# Shaping a nanobody against a bacterial DUF5329 protein

The target is a bacterial DUF5329 domain-containing protein.

Target sequence: MTRRIFLLLFAMTASLFAREAKEDARIDALLKKVASLEGATFIRNGSEHSAKEAAGHLRKKLGRAGERVKTAEDFIDGCATKSSITGKPYKIRFSDGSEKESGPYLHGELKKIGAAG

Starting nanobody, numbered sequentially along the chain: EVQLVESGGGLVQPGGSLRLSCAASGVTSSINIMGWFRQAPGKGREFVATHQIGSRGSRTNYADSVKGRFTISRDNAGNSVYLQMNSLRAEDTAVYYCLFADDEWADDPGDDFYWGQGTQVTVSS

Modelled complex:
Amino acid sequence: MTRRIFLLLFAMTASLFAREAKEDARIDALLKKVASLEGATFIRNGSEHSAKEAAGHLRKKLGRAGERVKTAEDFIDGCATKSSITGKPYKIRFSDGSEKESGPYLHGELKKIGAAG
Amino acid sequence: EVQLVESGGGLVQPGGSLRLSCAASGVTSSINIMGWFRQAPGKGREFVATHQIGSRGSRTNYADSVKGRFTISRDNAGNSVYLQMNSLRAEDTAVYYCLFADDEWADDPGDDFYWGQGTQVTVSS
Repeated sequence: MTRRIFLLLFAMTASLFAREAKEDARIDALLKKVASLEGATFIRNGSEHSAKEAAGHLRKKLGRAGERVKTAEDFIDGCATKSSITGKPYKIRFSDGSEKESGPYLHGELKKIGAAG
Repeated sequence: EVQLVESGGGLVQPGGSLRLSCAASGVTSSINIMGWFRQAPGKGREFVATHQIGSRGSRTNYADSVKGRFTISRDNAGNSVYLQMNSLRAEDTAVYYCLFADDEWADDPGDDFYWGQGTQVTVSS
């Protein structure tokens, strides 16, 4: 009884880990991609921010979301797509002047990460 | 330590105007966000407008439902924000809440912002 209960409790706690290691790696790759976009301007509610600042903000939002973020797709949709205040989409202005919405852009980047690996 | 005092609410007829004010005390940074949410009876709080003073200038944002009728503005010296509400409609009836954050990165209404106590706006014949 004590050994079976202990093993069941251990298995239950192991199965309650919110996010698999592969999903953490996918999210980390996205955050590194965001931080690497030197010369890009990240636009949130009309305010302009550097790539490094945007990556830091997204890590903060991820931390607050905690276990509710199960996949990299959840991270994009819940943290990186739109303002939690205004509902307005986040945007990226690239060095060539083009703009894309952050959500669709990061979904596209996520597919590239999966294809490479 | 930041305190927000709203004023200017009241009763007004449809088509009328009101001007809301919010004064922030205890502010230590000139880079900040102030704005307005509202809550109608039986509903959740709804975004109305923000005015952000950031490192690269100021920005305003409006909910689609108020754009063109409401104007947010700022007294930089006094850390006050104003909401000029024109062409008021019955659906604008709500308690209007001022919000403040001393961080241009603020984006979580539960964690990043101070909130006022609210001022009632009633639009009725």

All structures and binding outcomes here come from computation, and none has been measured.

## CDR3 and the target's S83–I85 loop

Problem: In the binder's CDR3 loop, D107 forms a salt bridge with target K61 and hydrogen bonds with S83, Y90 and the S84 backbone. Binder P109 rests against target S84 and I85. What does D107H/P109D do?

Solution: The mutant is predicted to destabilize the complex, and the model cannot place it reliably. Losing the charge at 107 or the proline's rigidity could be responsible.

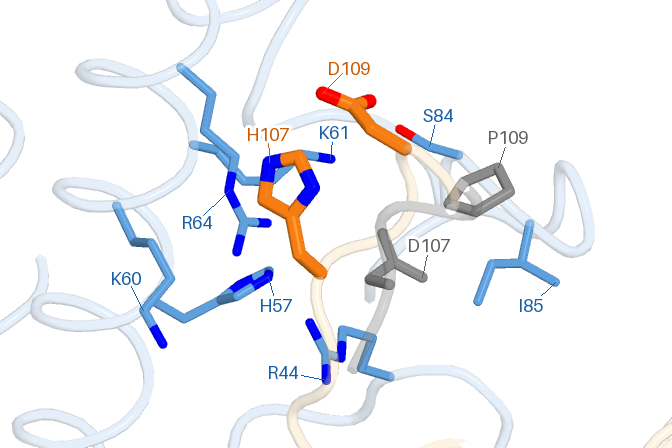
D107H/P109D overlaid on the earlier pose, with old side chains gray, new ones orange and target residues, including K61, S84 and I85, blue. Each close-up shows one of several predicted models, with close polar atoms joined by dashes; the description keeps to bonds found in a majority of the models.

Problem: Binder D107 pairs with target K61, while binder F113 leans on target I85. How does D107N/F113I fare?

Solution: By the model, it is far less likely to bind, and its position is uncertain. Asparagine keeps aspartate's shape without its charge, and isoleucine lacks the aromatic ring; either loss may matter.

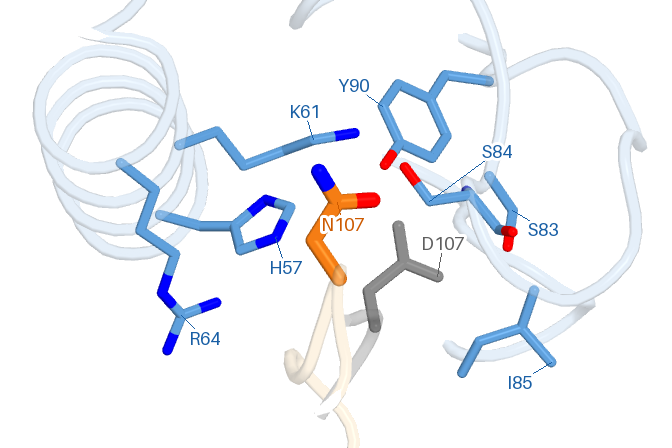
D107N overlaid on the earlier pose near target K61, S83 and Y90.

Problem: Binder P109 and F113 both touch target I85. What follows from P109G/F113R?

Solution: Predicted binding is severely impaired, with no dependable arrangement. Glycine may loosen the loop, while arginine would bring charge to a hydrophobic contact.

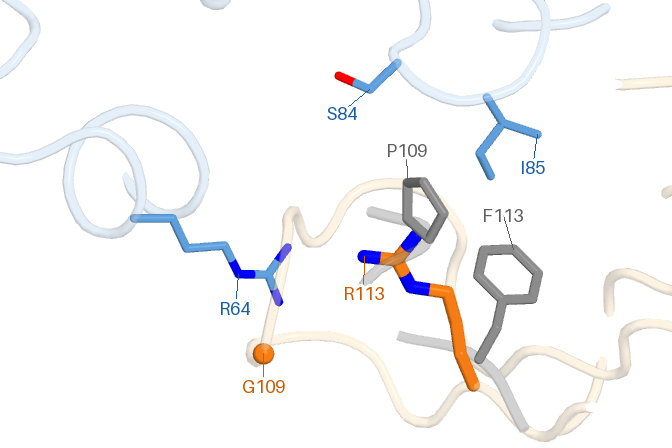
P109G/F113R overlaid on the earlier pose beside target R64, S84 and I85.

Problem: In the binder's CDR2, Q52 hydrogen-bonds to target S47 and R56 grazes target E48. What if they change along with D107, the partner of target K61, in Q52I/R56G/D107T?

Solution: The model predicts a much less stable complex and settles on no clear placement. Threonine cannot supply the salt bridge, nor isoleucine a side-chain hydrogen bond, so several losses may add up.

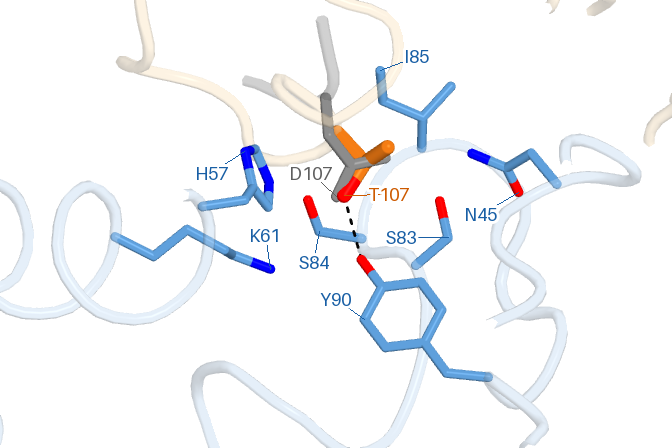
D107T among target K61, S83, S84 and Y90.

Problem: Binder W105 lies against target R44, H49, E53 and H57, and nearby binder D107 bonds to target K61, S83 and Y90. What comes of W105Y/D107S?

Solution: This mutant is predicted to impair binding greatly, and its contacts cannot be trusted. The short, neutral serine is a plausible cause, though the smaller ring at 105 may contribute.

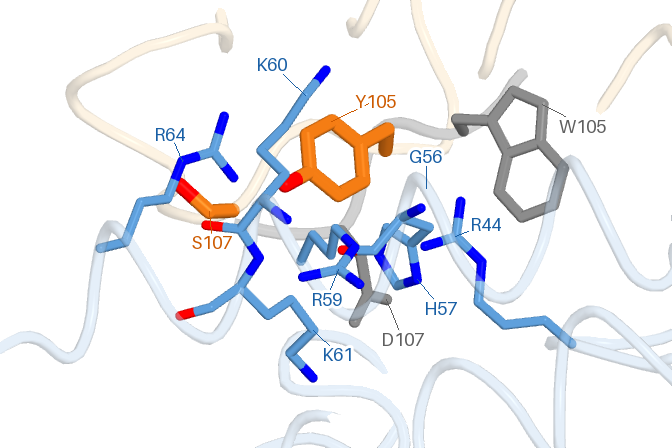
W105Y/D107S overlaid on the earlier pose near target R44, H57 and K61.

Problem: Binder D111 only brushes target R64, and binder F113 sits against target I85. How does the model respond to D111N/F113S?

Solution: It finds binding far less likely and offers no reliable geometry. Serine probably leaves I85 less covered, although removing a negative charge near R64 could also hurt.

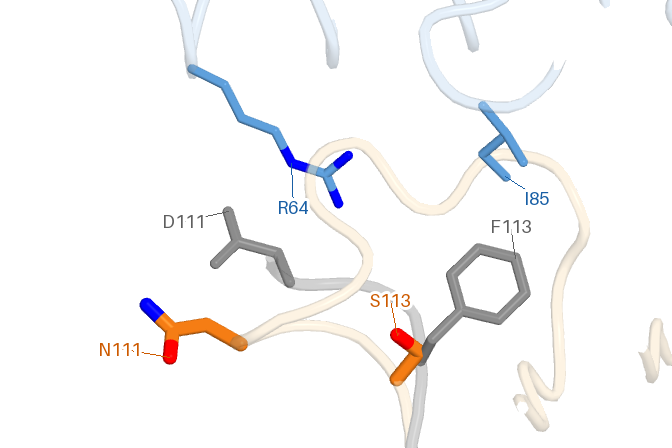
D111N/F113S overlaid on the earlier pose beside target R64 and I85.

## CDR2, CDR3 and the target's R44–H49 stretch

Problem: Binder T50 makes glancing contact with target T86, while binder W105 covers target R44, H49, E53 and H57. What is the effect of T50L/W105D?

Solution: The pair is predicted to stabilize the complex and becomes the running best. Binder L50 meets target I85, D105 forms a salt bridge with target R44, and binder R56 gains a hydrogen bond to target H49. Added hydrophobic contact and charge pairing may both help, but their shares cannot be separated.

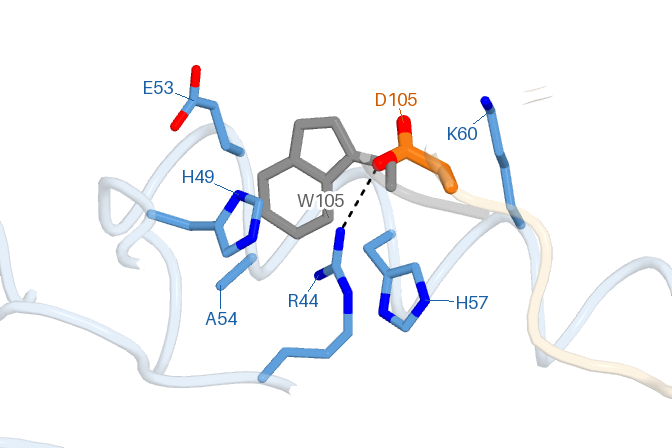
W105D with target R44, H49, E53 and H57.

Problem: Binder R59 hydrogen-bonds to the backbone of target G46 and touches G46 and S47, while binder F113 contacts target I85. Where does R59I/F113Y lead?

Solution: Predicted binding is essentially unchanged, so the running best stays. Binder I59 touches target S47 without the G46 bond, and Y113 still meets I85, suggesting that either aromatic ring serves. Elsewhere, binder R56 trades target H49 and E53 for a salt bridge with E48.

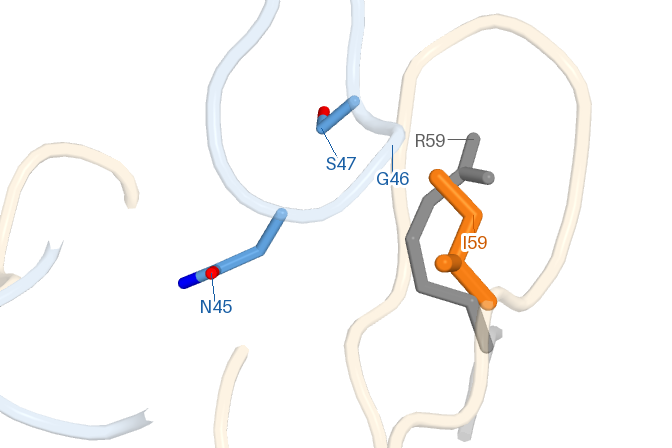
R59I beside target N45, G46 and S47.

Problem: Binder D107 still bridges to target K61, and binder P109 lies along target S84 and I85. What happens with D107N/P109K?

Solution: The complex is predicted to be strongly destabilized, with no convincing fit. Removing an acid and adding a lysine probably suits this positively charged part of the target poorly.

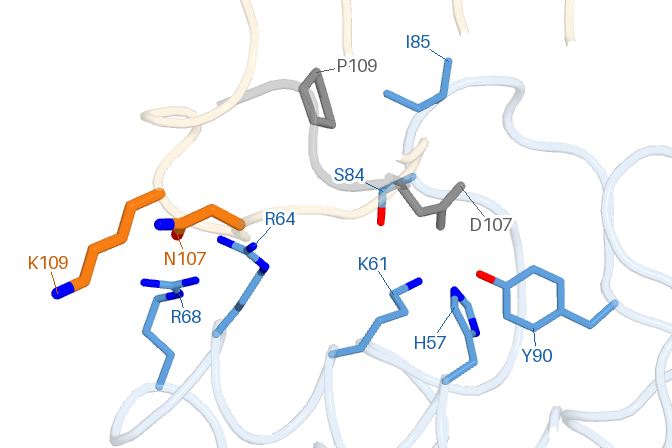
D107N/P109K overlaid on the earlier pose near target K61, R64, S84 and I85.

Problem: Binder L50 touches target I85. Binder R56 hydrogen-bonds to target H49 and the E48 backbone, and pairs with E53. How does L50Y/R56P compare?

Solution: The mutant is much less likely to bind, by the model, and its placement is unresolved. Tyrosine may crowd the space beside I85, while proline may distort CDR2.

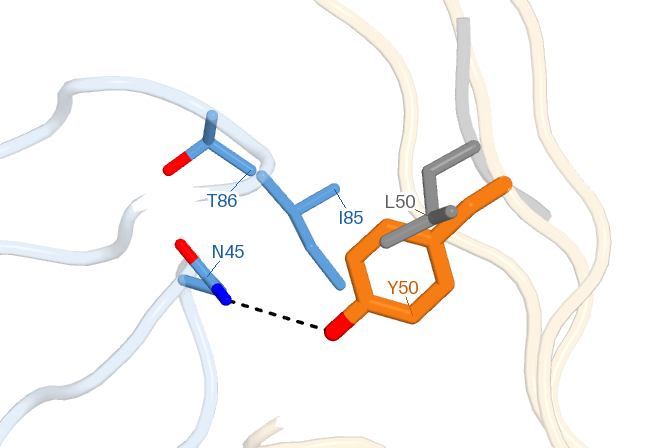
L50Y next to target N45, I85 and T86.

Problem: Binder D107 and D112 form salt bridges with target K61 and R64, respectively. What does D107K/D112E bring?

Solution: A large loss of binding is predicted, and no trustworthy arrangement emerges. Glutamate preserves the charge at 112, so repulsion between binder K107 and target K61 is the likelier cause.

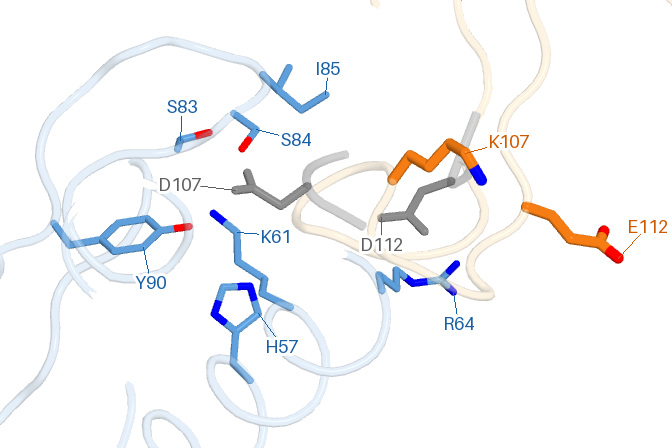
D107K/D112E overlaid on the earlier pose near target K61, R64 and Y90.

Problem: Binder R56 reaches target E48, H49 and E53, and binder R59 contacts target G46 and S47. What results from R56N/R59N?

Solution: These replacements are predicted to improve binding and join the running best. Binder N56 rests on target E48, and N59 on target G46. Binder Q52 regains its hydrogen bond to target S47, while binder Y62 loses its backbone bond to target K88. Shorter side chains may fit more easily, but the contacts do not clearly explain the gain.

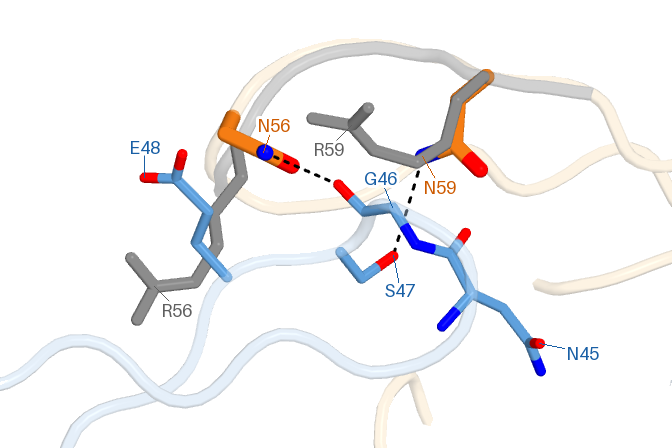
R56N/R59N along target N45 to E48, with the old binder overlaid on the new pose.

Problem: Binder N56 touches target E48, P109 meets target S84 and I85, and D112 pairs with target R64. How does N56T/P109V/D112S turn out?

Solution: The model predicts a far less stable complex. Binder T56 has no lasting target contact, V109 and S112 merely skim target S84 and R64, and binder Q52 loses its bond to S47. The cost is probably spread across these losses.

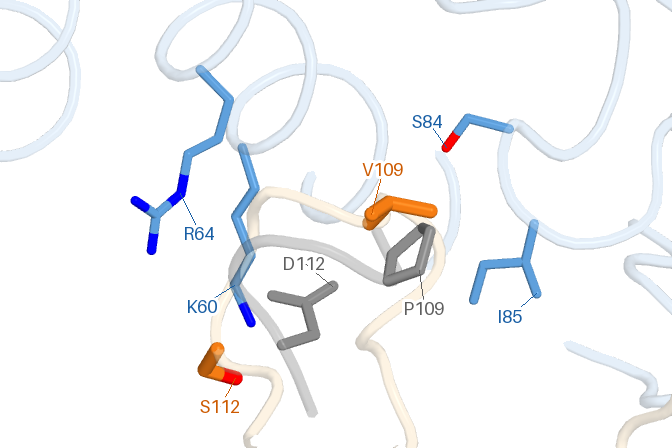
P109V/D112S with target K60, R64, S84 and I85.

Problem: Binder D105 has a salt bridge to target R44, and binder P109 sits against target S84 and I85. What about D105Y/P109L?

Solution: This mutant is predicted to impair binding. Binder Y105 only grazes target H57, K60 and K61, while the L109 backbone hydrogen-bonds to target S84. Binder S55 gains bonds to the target's E48 backbone as Q52 lets go of target S47. The new bonds apparently cannot offset the lost charge pairing and proline contacts.

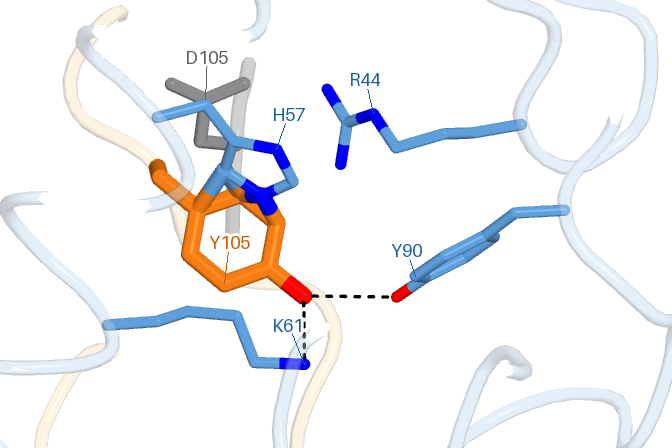
D105Y near target R44, H57 and K61, with the old binder overlaid on the new pose.

## CDR3 and the target's H57–R64 helix

Problem: Binder N56 lies against target E48, while binder D107 and D112 pair with target K61 and R64. What does N56D/D107K/D112S do?

Solution: Binding becomes far less likely in the model, which cannot position the mutant with confidence. Both salt bridges are presumably lost, and like charges could repel at 56 and 107.

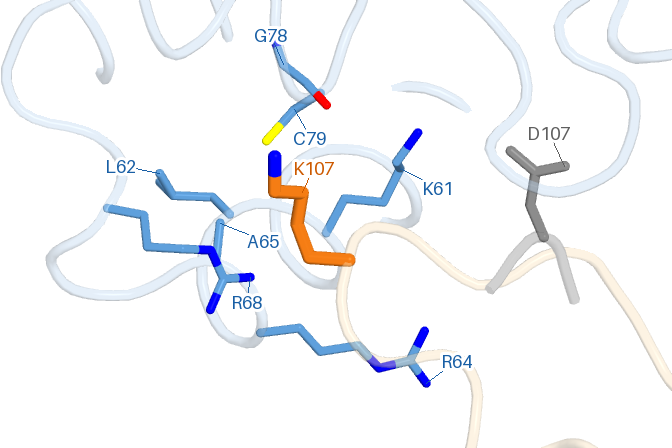
D107K overlaid on the earlier pose near target K61, R64 and R68.

Problem: Binder I31, in CDR1, has no persistent target contact. Binder D111 touches target R64, and D112 forms a salt bridge with it. How does I31L/D111E/D112E fare?

Solution: It is predicted to stabilize the complex and becomes the running best. Binder L31 stays out of steady contact, E111 still touches R64, and E112 bridges to both target K60 and R64. Glutamate's longer reach is a plausible reason, though no replacement is tested alone. The earlier mutant carrying D112E probably suffered from its accompanying D107K.

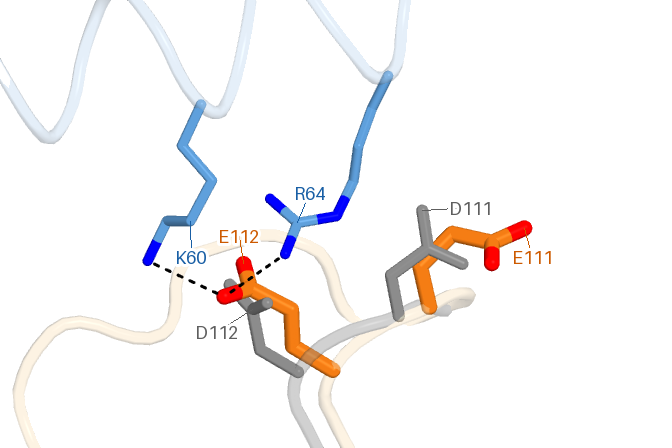
D111E/D112E beside target K60 and R64.

Problem: Binder D105 now pairs with target R44 and K60, while binder D107 bonds to target K61, S83, S84 and Y90. What follows from D105E/D107S?

Solution: Predicted binding is greatly impaired, and the binder shifts. Its E105 hydrogen-bonds to target N45, S83 and Y90, while S107 makes only faint contacts. Binder P109 leaves target I85, and E111 leaves target R64. The glutamate seems to take over part of D107's site, pulling the loop out of register.

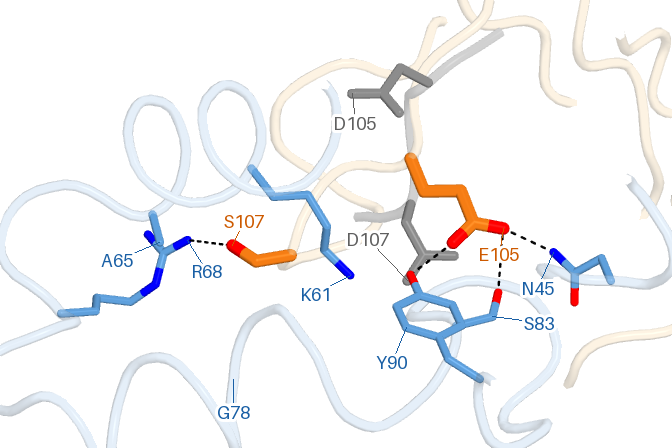
D105E/D107S near target N45, K61, S83 and Y90, with the old binder overlaid on the new pose.

Problem: Binder A106 lightly touches target R44, K60 and I85, and its neighbor D107 sits among target K61, S83 and Y90. What comes of A106Q/D107Y?

Solution: The pair is predicted to destabilize the complex sharply. The binder moves, with its Q106 backbone bonding to target S84 and Y107 lying against target A65, R68, V69, G78 and C79. Binder D108 gains a salt bridge to target R68, but D105, P109 and E111 lose interactions with target R44, I85 and R64. Tyrosine is probably too bulky for aspartate's polar site.

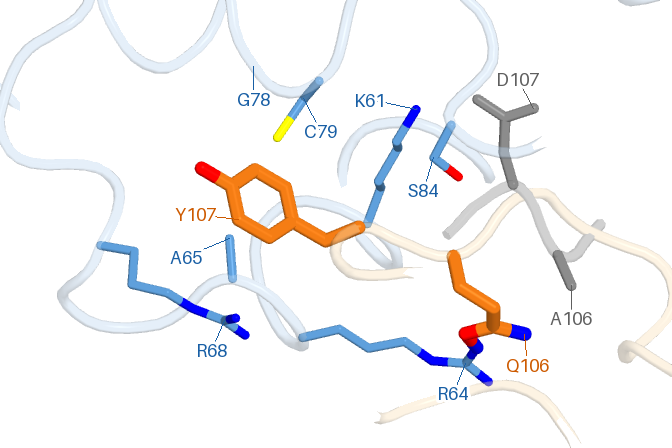
A106Q/D107Y near target A65, R68 and S84, with the old binder overlaid on the new pose.

## The whole interface

The overall best design carries I31L/T50L/R56N/R59N/W105D/D111E/D112E. By the model it is far more likely to bind than the starting nanobody, and its interface is predicted with moderate confidence.

Final sequence: EVQLVESGGGLVQPGGSLRLSCAASGVTSSLNIMGWFRQAPGKGREFVALHQIGSNGSNTNYADSVKGRFTISRDNAGNSVYLQMNSLRAEDTAVYYCLFADDEDADDPGEEFYWGQGTQVTVSS

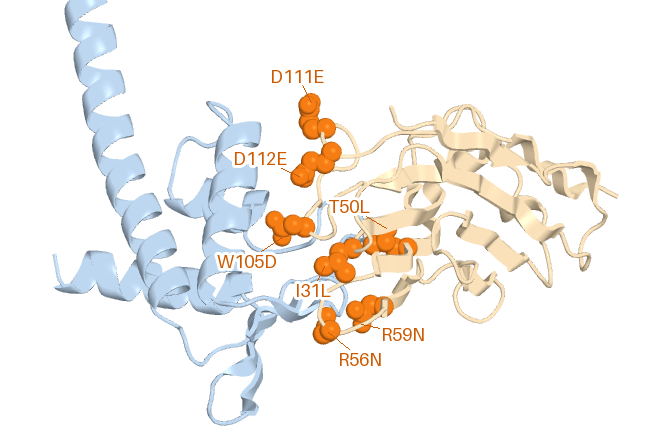
The final complex, with the target pale blue, the binder pale orange and side chains that differ from the start as orange spheres.

The predictions favor an acidic CDR3 facing the target's R44, K60, K61 and R64. Binder D107 appears central, joining target K61 to S83, S84 and Y90. Every mutant that replaces it fares worse, although each also carries another replacement. Around it, the favored binder has aspartate at 105 and glutamates at 111 and 112.

Target I85 appears to want hydrophobic cover, supplied by binder F37, F47, L50, P109 and an aromatic ring at 113. Along target N45 to E48, the predictions favor neutral, hydrogen-bonding side chains: binder Q52, N56, N59 and N61.

Judging from these combined replacements, the predictions argue against removing the binder's negative charge at 107 or 112, replacing P109, giving up the ring at 113, or pairing tyrosine at 50 with proline at 56.